Designing a nanobody against an Hpt domain-containing protein

The target is an Hpt domain-containing protein from Coprobacillaceae: MNLKEAYQQFGGDYQGVMTRLQNEEMITRLAKKFIDDESYQSLKENLEKNNIDEAFRFVHTLKGICSNFGFNDLYESSCLLTEELRNRQTEHVEEYFKKITNDYEKVIQALKQLD

The starting nanobody, numbered sequentially rather than by an antibody scheme: QVQLVESGGGLVQAGGSLRLSCAASGRTSSILFMGWFRQAPGKEREFVAAIDVGDGETYYADSVKGRFTISRDNAKNTVYLQMNSLKPEDTAVYYCAAVGLLGEDDDDGWWKLYWGQGTQVTVSS

A model of the two together, with the target as the first chain:
């Protein structure tokens, strides 16, 4: 699977990242480093412990990563939880985290299938 | 917090060679890639070459493969672009660029693209 196909699979902005860096091999190398990023797992663990301030830090970090790489679906789901936790609300946390999990798994699955 | 300073540009005849240098300073331990882009008059900035500062893997635009070589002096945080067999179409401002990781307190995401001021390369026919 090539980089463009991966971005289509997980709902990403391929043209945006290509405009900035212009080299698919370099972008692929940089994006695959996201596979080892711990923001999602740390978010999950802190939500399970009801540690809202730390959960906010990690979802905010995840949102920033997604913006930078053009992971648009995961960016949007990360935005929802970021704003919920910024206001220290928990009514929708389970729903929004489920969306993040689904979008995150799509990104990781696609990145692992790159060369 | 990363500063990039280019040198080595100039005027050269077609078929000639030039060597560009780029020195990085500031938070250089955060740099993942260093490389070069170029911009000819009236055209968009285009990628030329890059090197992964961790393992030395190199990347080139198709238009320069076999003619340009990027290398790095690990001790000095400096990259070089050896440009051989220069053509008039290589005439451009050459910009050093770096991809660096951001610290925990920065909201711009995981990485940032830093730019130098550019150095002019002119290849006369």
């Amino acid at each position: 699977m090539n980089l463009k196909e991966a971005y289509q699979q997980f709902g990403g902005d391929y043209q945006g990242v290509m405009t900035r860096l212009q080299n698919e091999e370099m972008i692929t190398r940089l994006a695959k480093k996201f596979i080892d990023d711990e923001s999602y797992q740390s978010l999950k663990e802190n939500l399970e412990k009801n540690n809202i301030d730390e959960a906010f830090r990690f979802v905010h970090t995840l949102k920033g990563i997604c913006s930078n790489f053009g992971f648009n679906d995961l960016y949007e789901s990360s935005c929802l939880l970021t704003e919920e936790l910024r206001n220290r609300q928990t009514e929708h946390v389970e729903e929004y985290f489920k969306k993040i999990t689904n979008d995150y798994e799509k990104v990781i699955q696609a990145l692992k299938q790159l060369d | 917090q990363v500063q990039l300073v280019e040198s080595g540009g100039g005027l050269v005849q077609a078929g000639g060679s030039l060597r560009l240098s780029c020195a990085a300073s500031g938070r250089t331990s955060s740099i993942l890639f260093m490389g070069w882009f170029r911009q000819a008059p009236g055209k968009e900035r285009e990628f030329v070459a890059a090197i992964d500062v961790g393992d030395g893997e190199t990347y080139y635009a198709d238009s320069v493969k076999g003619r340009f070589t990027i290398s790095r002096d690990n001790a000095k945080n400096t990259v070089y672009l050896q440009m051989n067999s220069l053509k008039p179409e290589d005439t451009a401002v050459y910009y050093c660029a770096a991809v660096g990781l951001l610290g925990e307190d920065d909201d711009d995401g995981w990485w940032k693209l830093y730019w130098g001021q550019g150095t002019q390369v002119t290849v006369s026919s």

All structures and changes in binding described here are computed predictions, unconfirmed by measurement.

Round 1. The binder carrying F33S/Y59H is predicted to bind far less well than the starting design, which remains the parent sequence. In the parent, F33 in CDR1 rests on target M26, R29 and L30, and Y59 in CDR2 on target E25 and M26. The variant cannot be placed reliably. Shrinking both aromatic side chains may remove needed surface, but their effects cannot be separated.

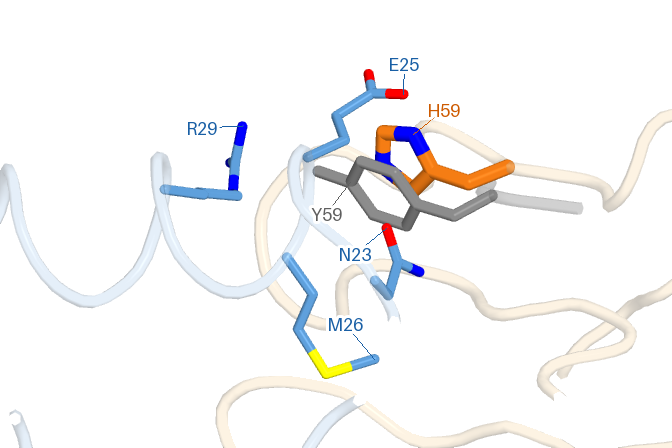
Y59H near target N23, E25, M26 and R29, with the old side chain gray, the new one orange and target residues blue. These views use one predicted model apiece and draw its polar contacts as dashes; the discussion ignores those that don't recur across predictions.

Round 2. F33Y/L113F reduces predicted binding. Binder Y33 keeps target M26 and L30 but loses R29, which binder Y59 picks up. In CDR3, F113 meets target L21 as leucine does. These modest changes do not reveal which edit is responsible, and neither is kept.

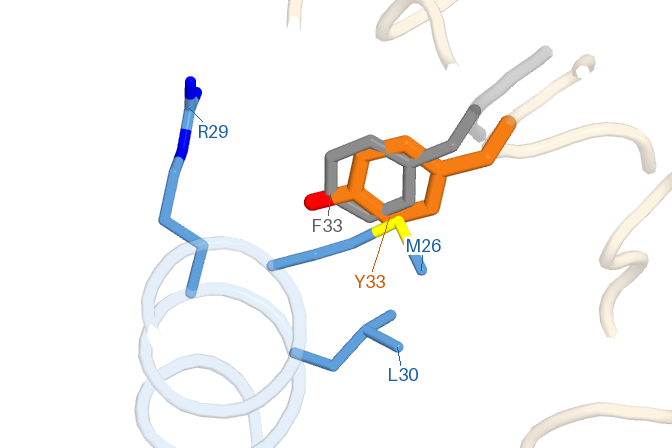
F33Y with target M26, R29 and L30.

Round 3. With A50Q/E57K in CDR2, the modelled complex appears less stable than the parent's. Binder Q50 hydrogen-bonds to target N23 and presses against M26, while binder Y59 loses its M26 contact. K57, like the glutamate it replaces, only grazes target R29. Crowding at the methionine or positive charge near the arginine could be the cost. Both edits are dropped.

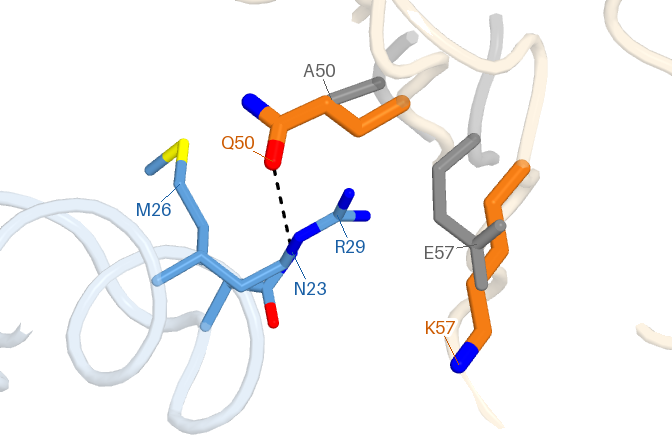
A50Q/E57K with target N23, M26 and R29.

Round 4. Per the model, F33W/Y59N probably lowers affinity, so the parent stands. Despite its size, binder W33 retains only target M26, losing R29 and L30. Binder N59 trades packing against target E25 and M26 for a hydrogen bond to E25, which may not repay the lost coverage of this helix.

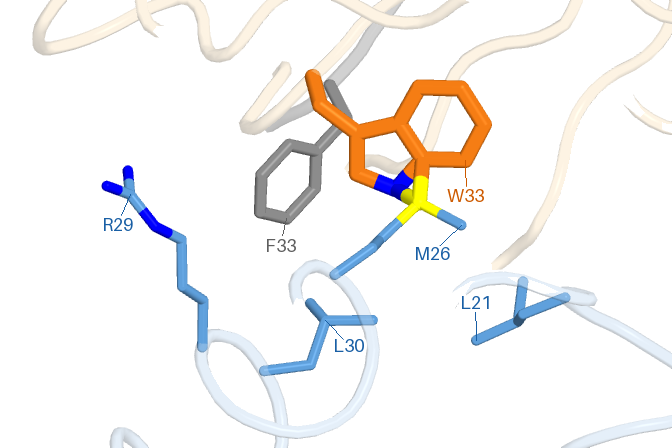
F33W with target L21, M26, R29 and L30.

Round 5. Variant D55K/G109S has predicted affinity similar to the parent's and is not adopted. In CDR2, K55 replaces a salt bridge to target R29 with a like charge. In CDR3, S109 settles against target N68, where glycine merely brushes G64, I65 and N68. A loss and a gain may cancel, or both may be small.

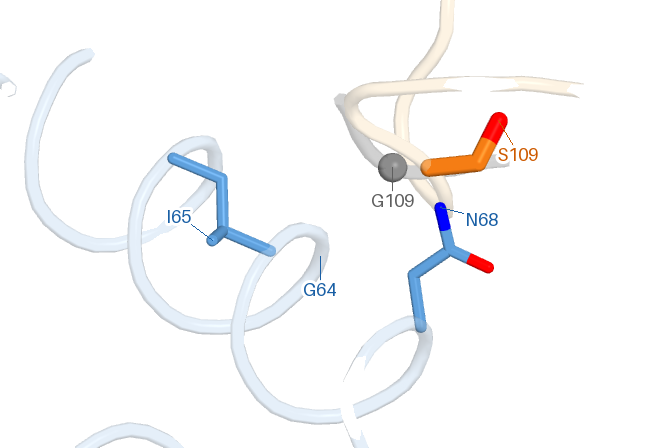
G109S with target G64, I65 and N68.

Round 6. The binder carrying G109S/W110F far outperforms the parent in predicted binding and becomes the parent sequence. In CDR3, F110 keeps tryptophan's contacts with target K33, I65 and F69 and adds F34 and D37. Binder S109 forms a backbone hydrogen bond with target N68, and binder D108 pairs its backbone with that of target I65. Binder A50 gains target M26, while binder F33 loses target L30. The smaller ring may let the loop seat more closely, though this round isolates neither edit.

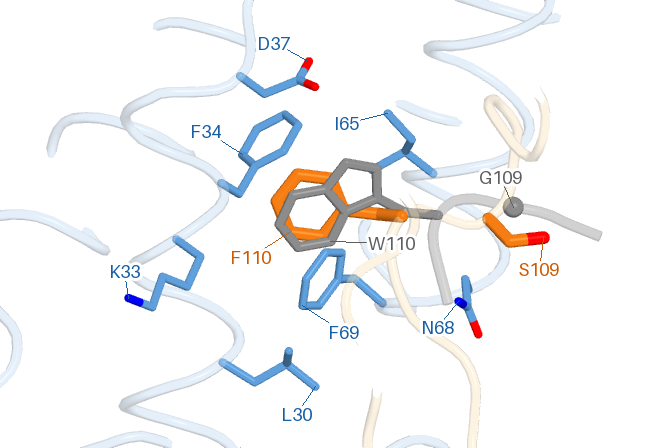
G109S/W110F with target L30, K33, F34, D37, I65, N68 and F69.

Round 7. F110Y sharply reduces predicted binding and is discarded. Binder Y110 leaves all of phenylalanine's partners for target T61, and the backbone bond between binder D108 and target I65 breaks. The largely nonpolar site around target F34, I65 and F69 seems unable to accommodate the added hydroxyl, and new hydrogen bonds to target H60 do not compensate.

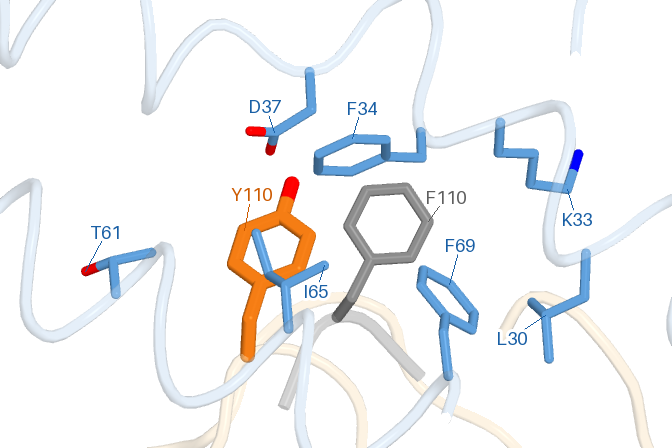
F110Y with target L30, K33, F34, D37, T61, I65 and F69.

Round 8. With W111F in CDR3, the modelled complex appears less stable, so tryptophan stays. Binder F111 still touches target L30, N68 and F69 but no longer lies against R20 and L21, although it gains a backbone hydrogen bond with R20. The larger indole probably bridges these parts of the target better.

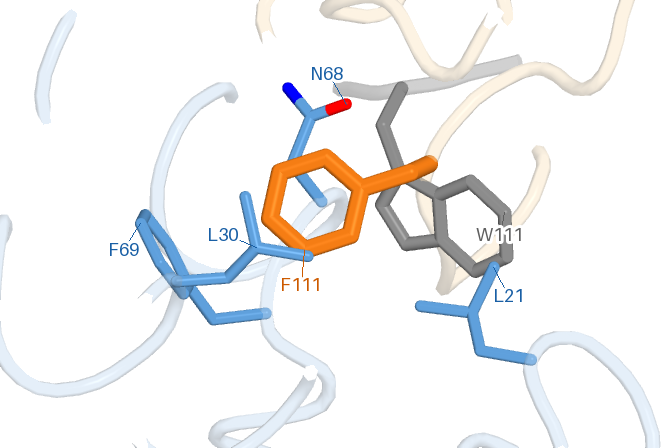
W111F with target L21, L30, N68 and F69, the old binder overlaid on the new pose.

Round 9. Per the model, Y59I probably lowers affinity greatly, and it is set aside. Binder I59 holds target E25 and M26 but loses N23, which tyrosine reaches in this parent. The backbone bonds from binder D108 and S109 also disappear. A short, branched side chain may support the overall fit less well than a flat ring.

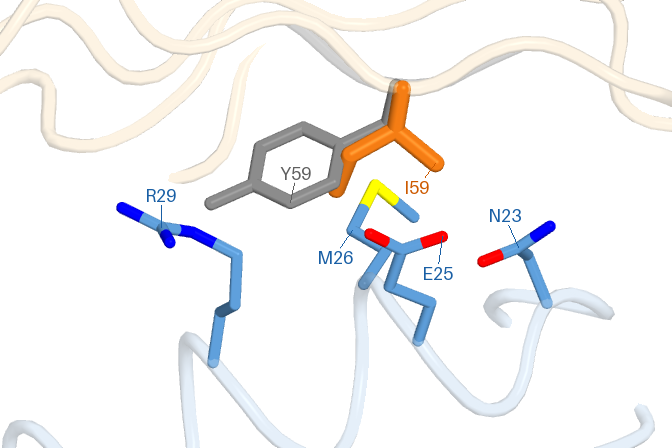
Y59I with target N23, E25, M26 and R29, the old binder overlaid on the new pose.

Round 10. Variant L113W has far lower predicted affinity and is not kept. Binder W113 still meets target L21, but the nanobody shifts, separating binder A50, Y59 and D108 from target M26, N23 and I65, respectively. Extra bulk here appears to disturb contacts across the interface.

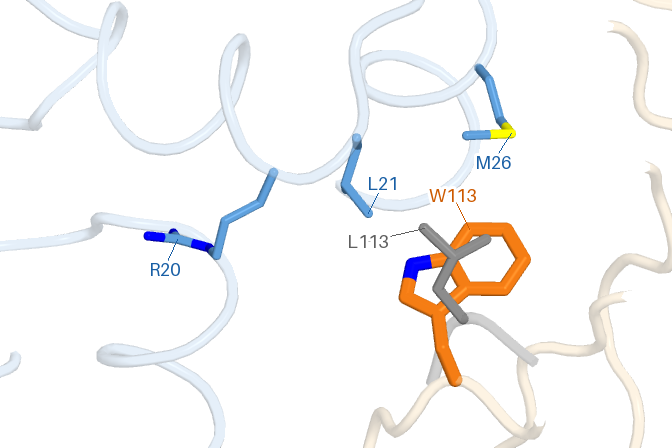
L113W with target R20, L21 and M26.

Round 11. The binder carrying E57T outperforms the parent in predicted binding, and the edit joins the parent sequence. Glutamate hardly reaches target R29, whereas threonine hydrogen-bonds to it. A well-placed neutral group can evidently be worth more than a poorly placed opposite charge.

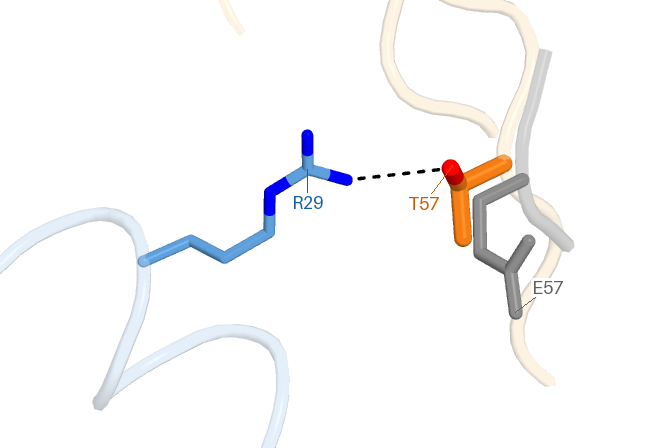
E57T with target R29.

Round 12. The reversion S109G greatly reduces predicted binding, so serine is retained. Glycine gives up the backbone bond with target N68 and only skims G64, I65 and N68. Binder T57 and Y59 also lose hydrogen bonds to target R29, and binder L32 loses target L30. Serine thus matters in its own right in this parent, perhaps because glycine leaves CDR3 too flexible.

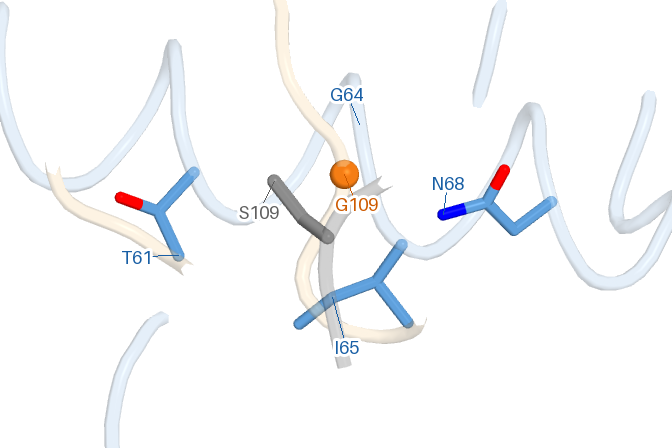
S109G with target T61, G64, I65 and N68.

Round 13. With L101Y in CDR3, the modelled complex appears less stable, and the parent is unchanged. Tyrosine leans on target K33, which leucine scarcely touches. However, binder E104 moves against the like-charged target D37, and hydrogen bonds from binder T57, Y59 and S109 vanish. These costs may outweigh the new contacts.

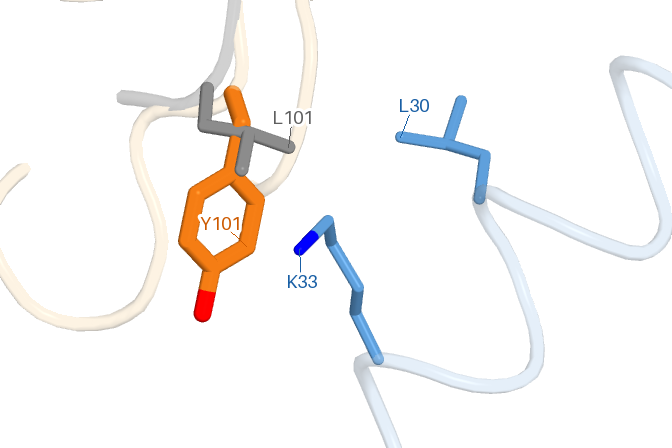
L101Y with target L30 and K33.

Round 14. Per the model, L113N probably causes a large drop in affinity, so leucine stays. Asparagine loses target L21 without finding another lasting partner, and the nanobody moves. Together with round 10, this suggests that the position needs both nonpolar character and moderate size.

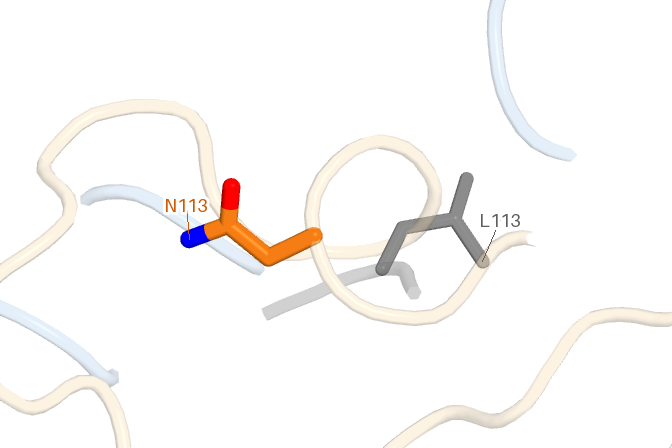
L113N, the old binder overlaid on the new pose, with no target residue near enough to draw.

Round 15. Variant T57S has predicted affinity similar to the parent's, which keeps threonine. Serine loses the hydrogen bond to target R29, while binder F110 and W111 gain bonds to target N68 in place of the one from binder S109. That exchange may offset the loss.

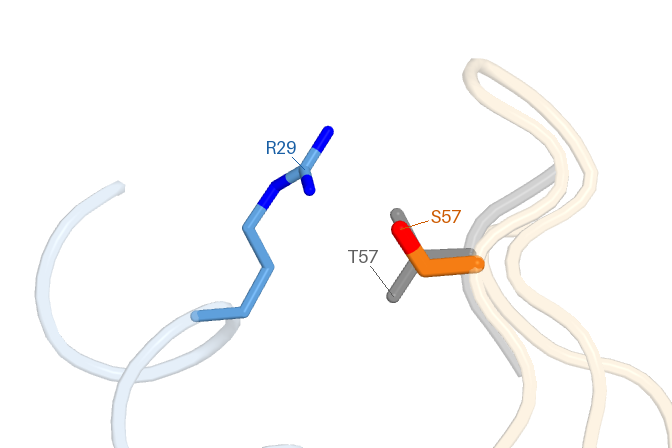
T57S with target R29.

Round 16. The binder carrying L101N/D108S falls far short of the parent in predicted binding, and both edits are dropped. Binder N101 loses leucine's faint contact with target L30 and K33. Binder S108 grazes target H60, whereas D108 has no consistent partner in this parent. Binder A50, T57 and Y59 lose contacts too, but the small local changes do not explain so large a decline.

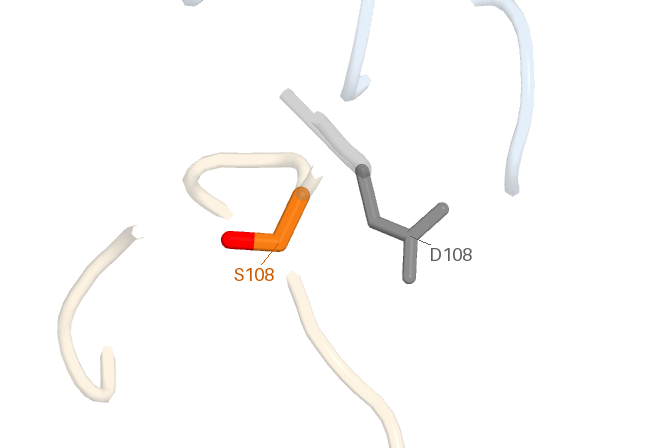
D108S, the old binder overlaid on the new pose, with no target residue near enough to draw.

Round 17. F33M strongly reduces predicted binding and is discarded. Methionine touches target M26 and L30, where phenylalanine in this parent touches only M26. Yet the nanobody shifts, and binder L32, A50 and T57 lose target L30, M26 and R29, respectively. A rigid six-membered ring may position these neighbours better than a flexible chain.

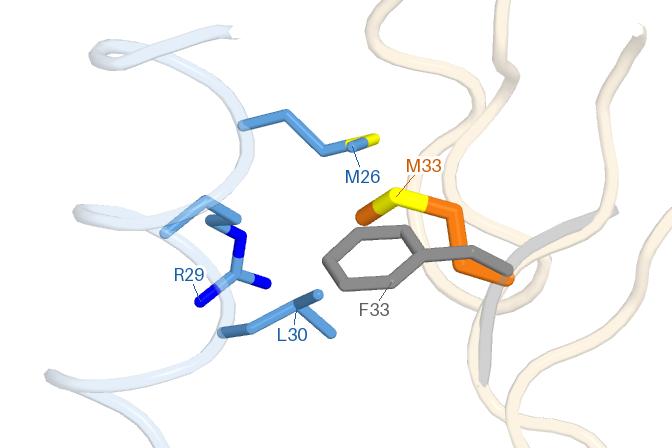
F33M with target M26, R29 and L30, the old binder overlaid on the new pose.

Round 18. With L32D/W111F, the modelled complex appears far less stable, and neither edit is kept. In CDR1, D32 preserves leucine's contacts with target L30 and K33 and adds a salt bridge to K33, while binder F111 loses target R20. W111F is already unfavorable alone in round 8, and a charge against nonpolar target L30 may add to the penalty.

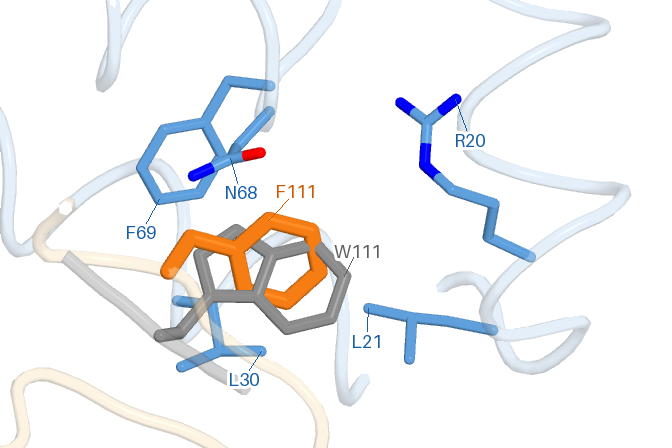
W111F with target R20, L21, L30, N68 and F69.

Round 19. Per the model, F33Y/T57Q probably boosts affinity, and both edits are carried forward. Binder Y33 stays against target M26 and adds a hydrogen bond to its backbone, while Q57 maintains the bond to target R29. Bonding to target N68 rearranges as in round 15. F33Y also appears in the unfavorable pair of round 2, with a different parent and partner, so neither edit can take sole credit.

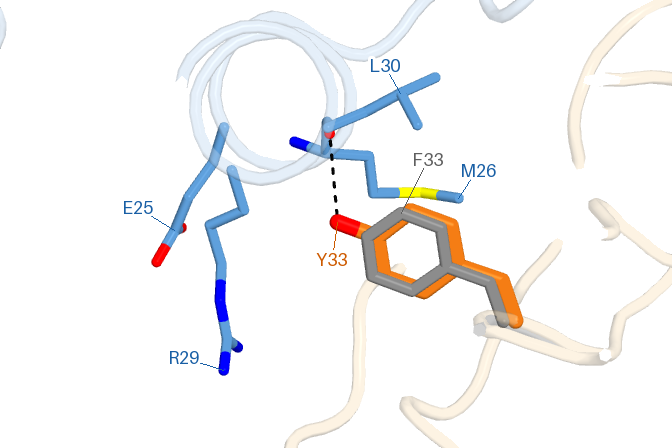
F33Y with target E25, M26, R29 and L30.

The best design overall carries F33Y/E57Q/G109S/W110F and is predicted, with a confidently modelled interface, to bind far better than the start: QVQLVESGGGLVQAGGSLRLSCAASGRTSSILYMGWFRQAPGKEREFVAAIDVGDGQTYYADSVKGRFTISRDNAKNTVYLQMNSLKPEDTAVYYCAAVGLLGEDDDDSFWKLYWGQGTQVTVSS

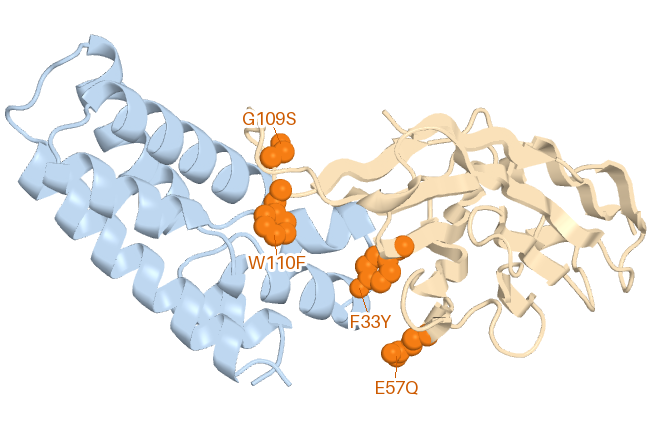
The final complex, with the target pale blue, the binder pale orange and side chains that differ from the start as orange spheres.

The predictions favor a CDR3 with closely fitted nonpolar side chains: phenylalanine at 110 against target K33, F34, D37, I65 and F69, tryptophan at 111 spanning target R20, L21, L30, N68 and F69, and leucine at 113 on target L21. Serine is preferred to glycine at 109, where the loop runs past target N68.

Around target M26, they favor aromatic rings at binder 33 and 59, both tyrosine in the best design. Target R29 takes polar partners: a neutral hydrogen-bonding residue at binder 57, alongside salt bridges from binder D52 and D55. Binder L32 and L101 cover target K33, and the unedited framework residues R45 and F47 hold target Q22.

The predictions argue against tyrosine at binder 110 or 101, a smaller ring at 111, a very bulky or polar residue at 113, and nonaromatic replacements at 33 or 59. They tend to favor a new contact only when the rest of the interface stays seated.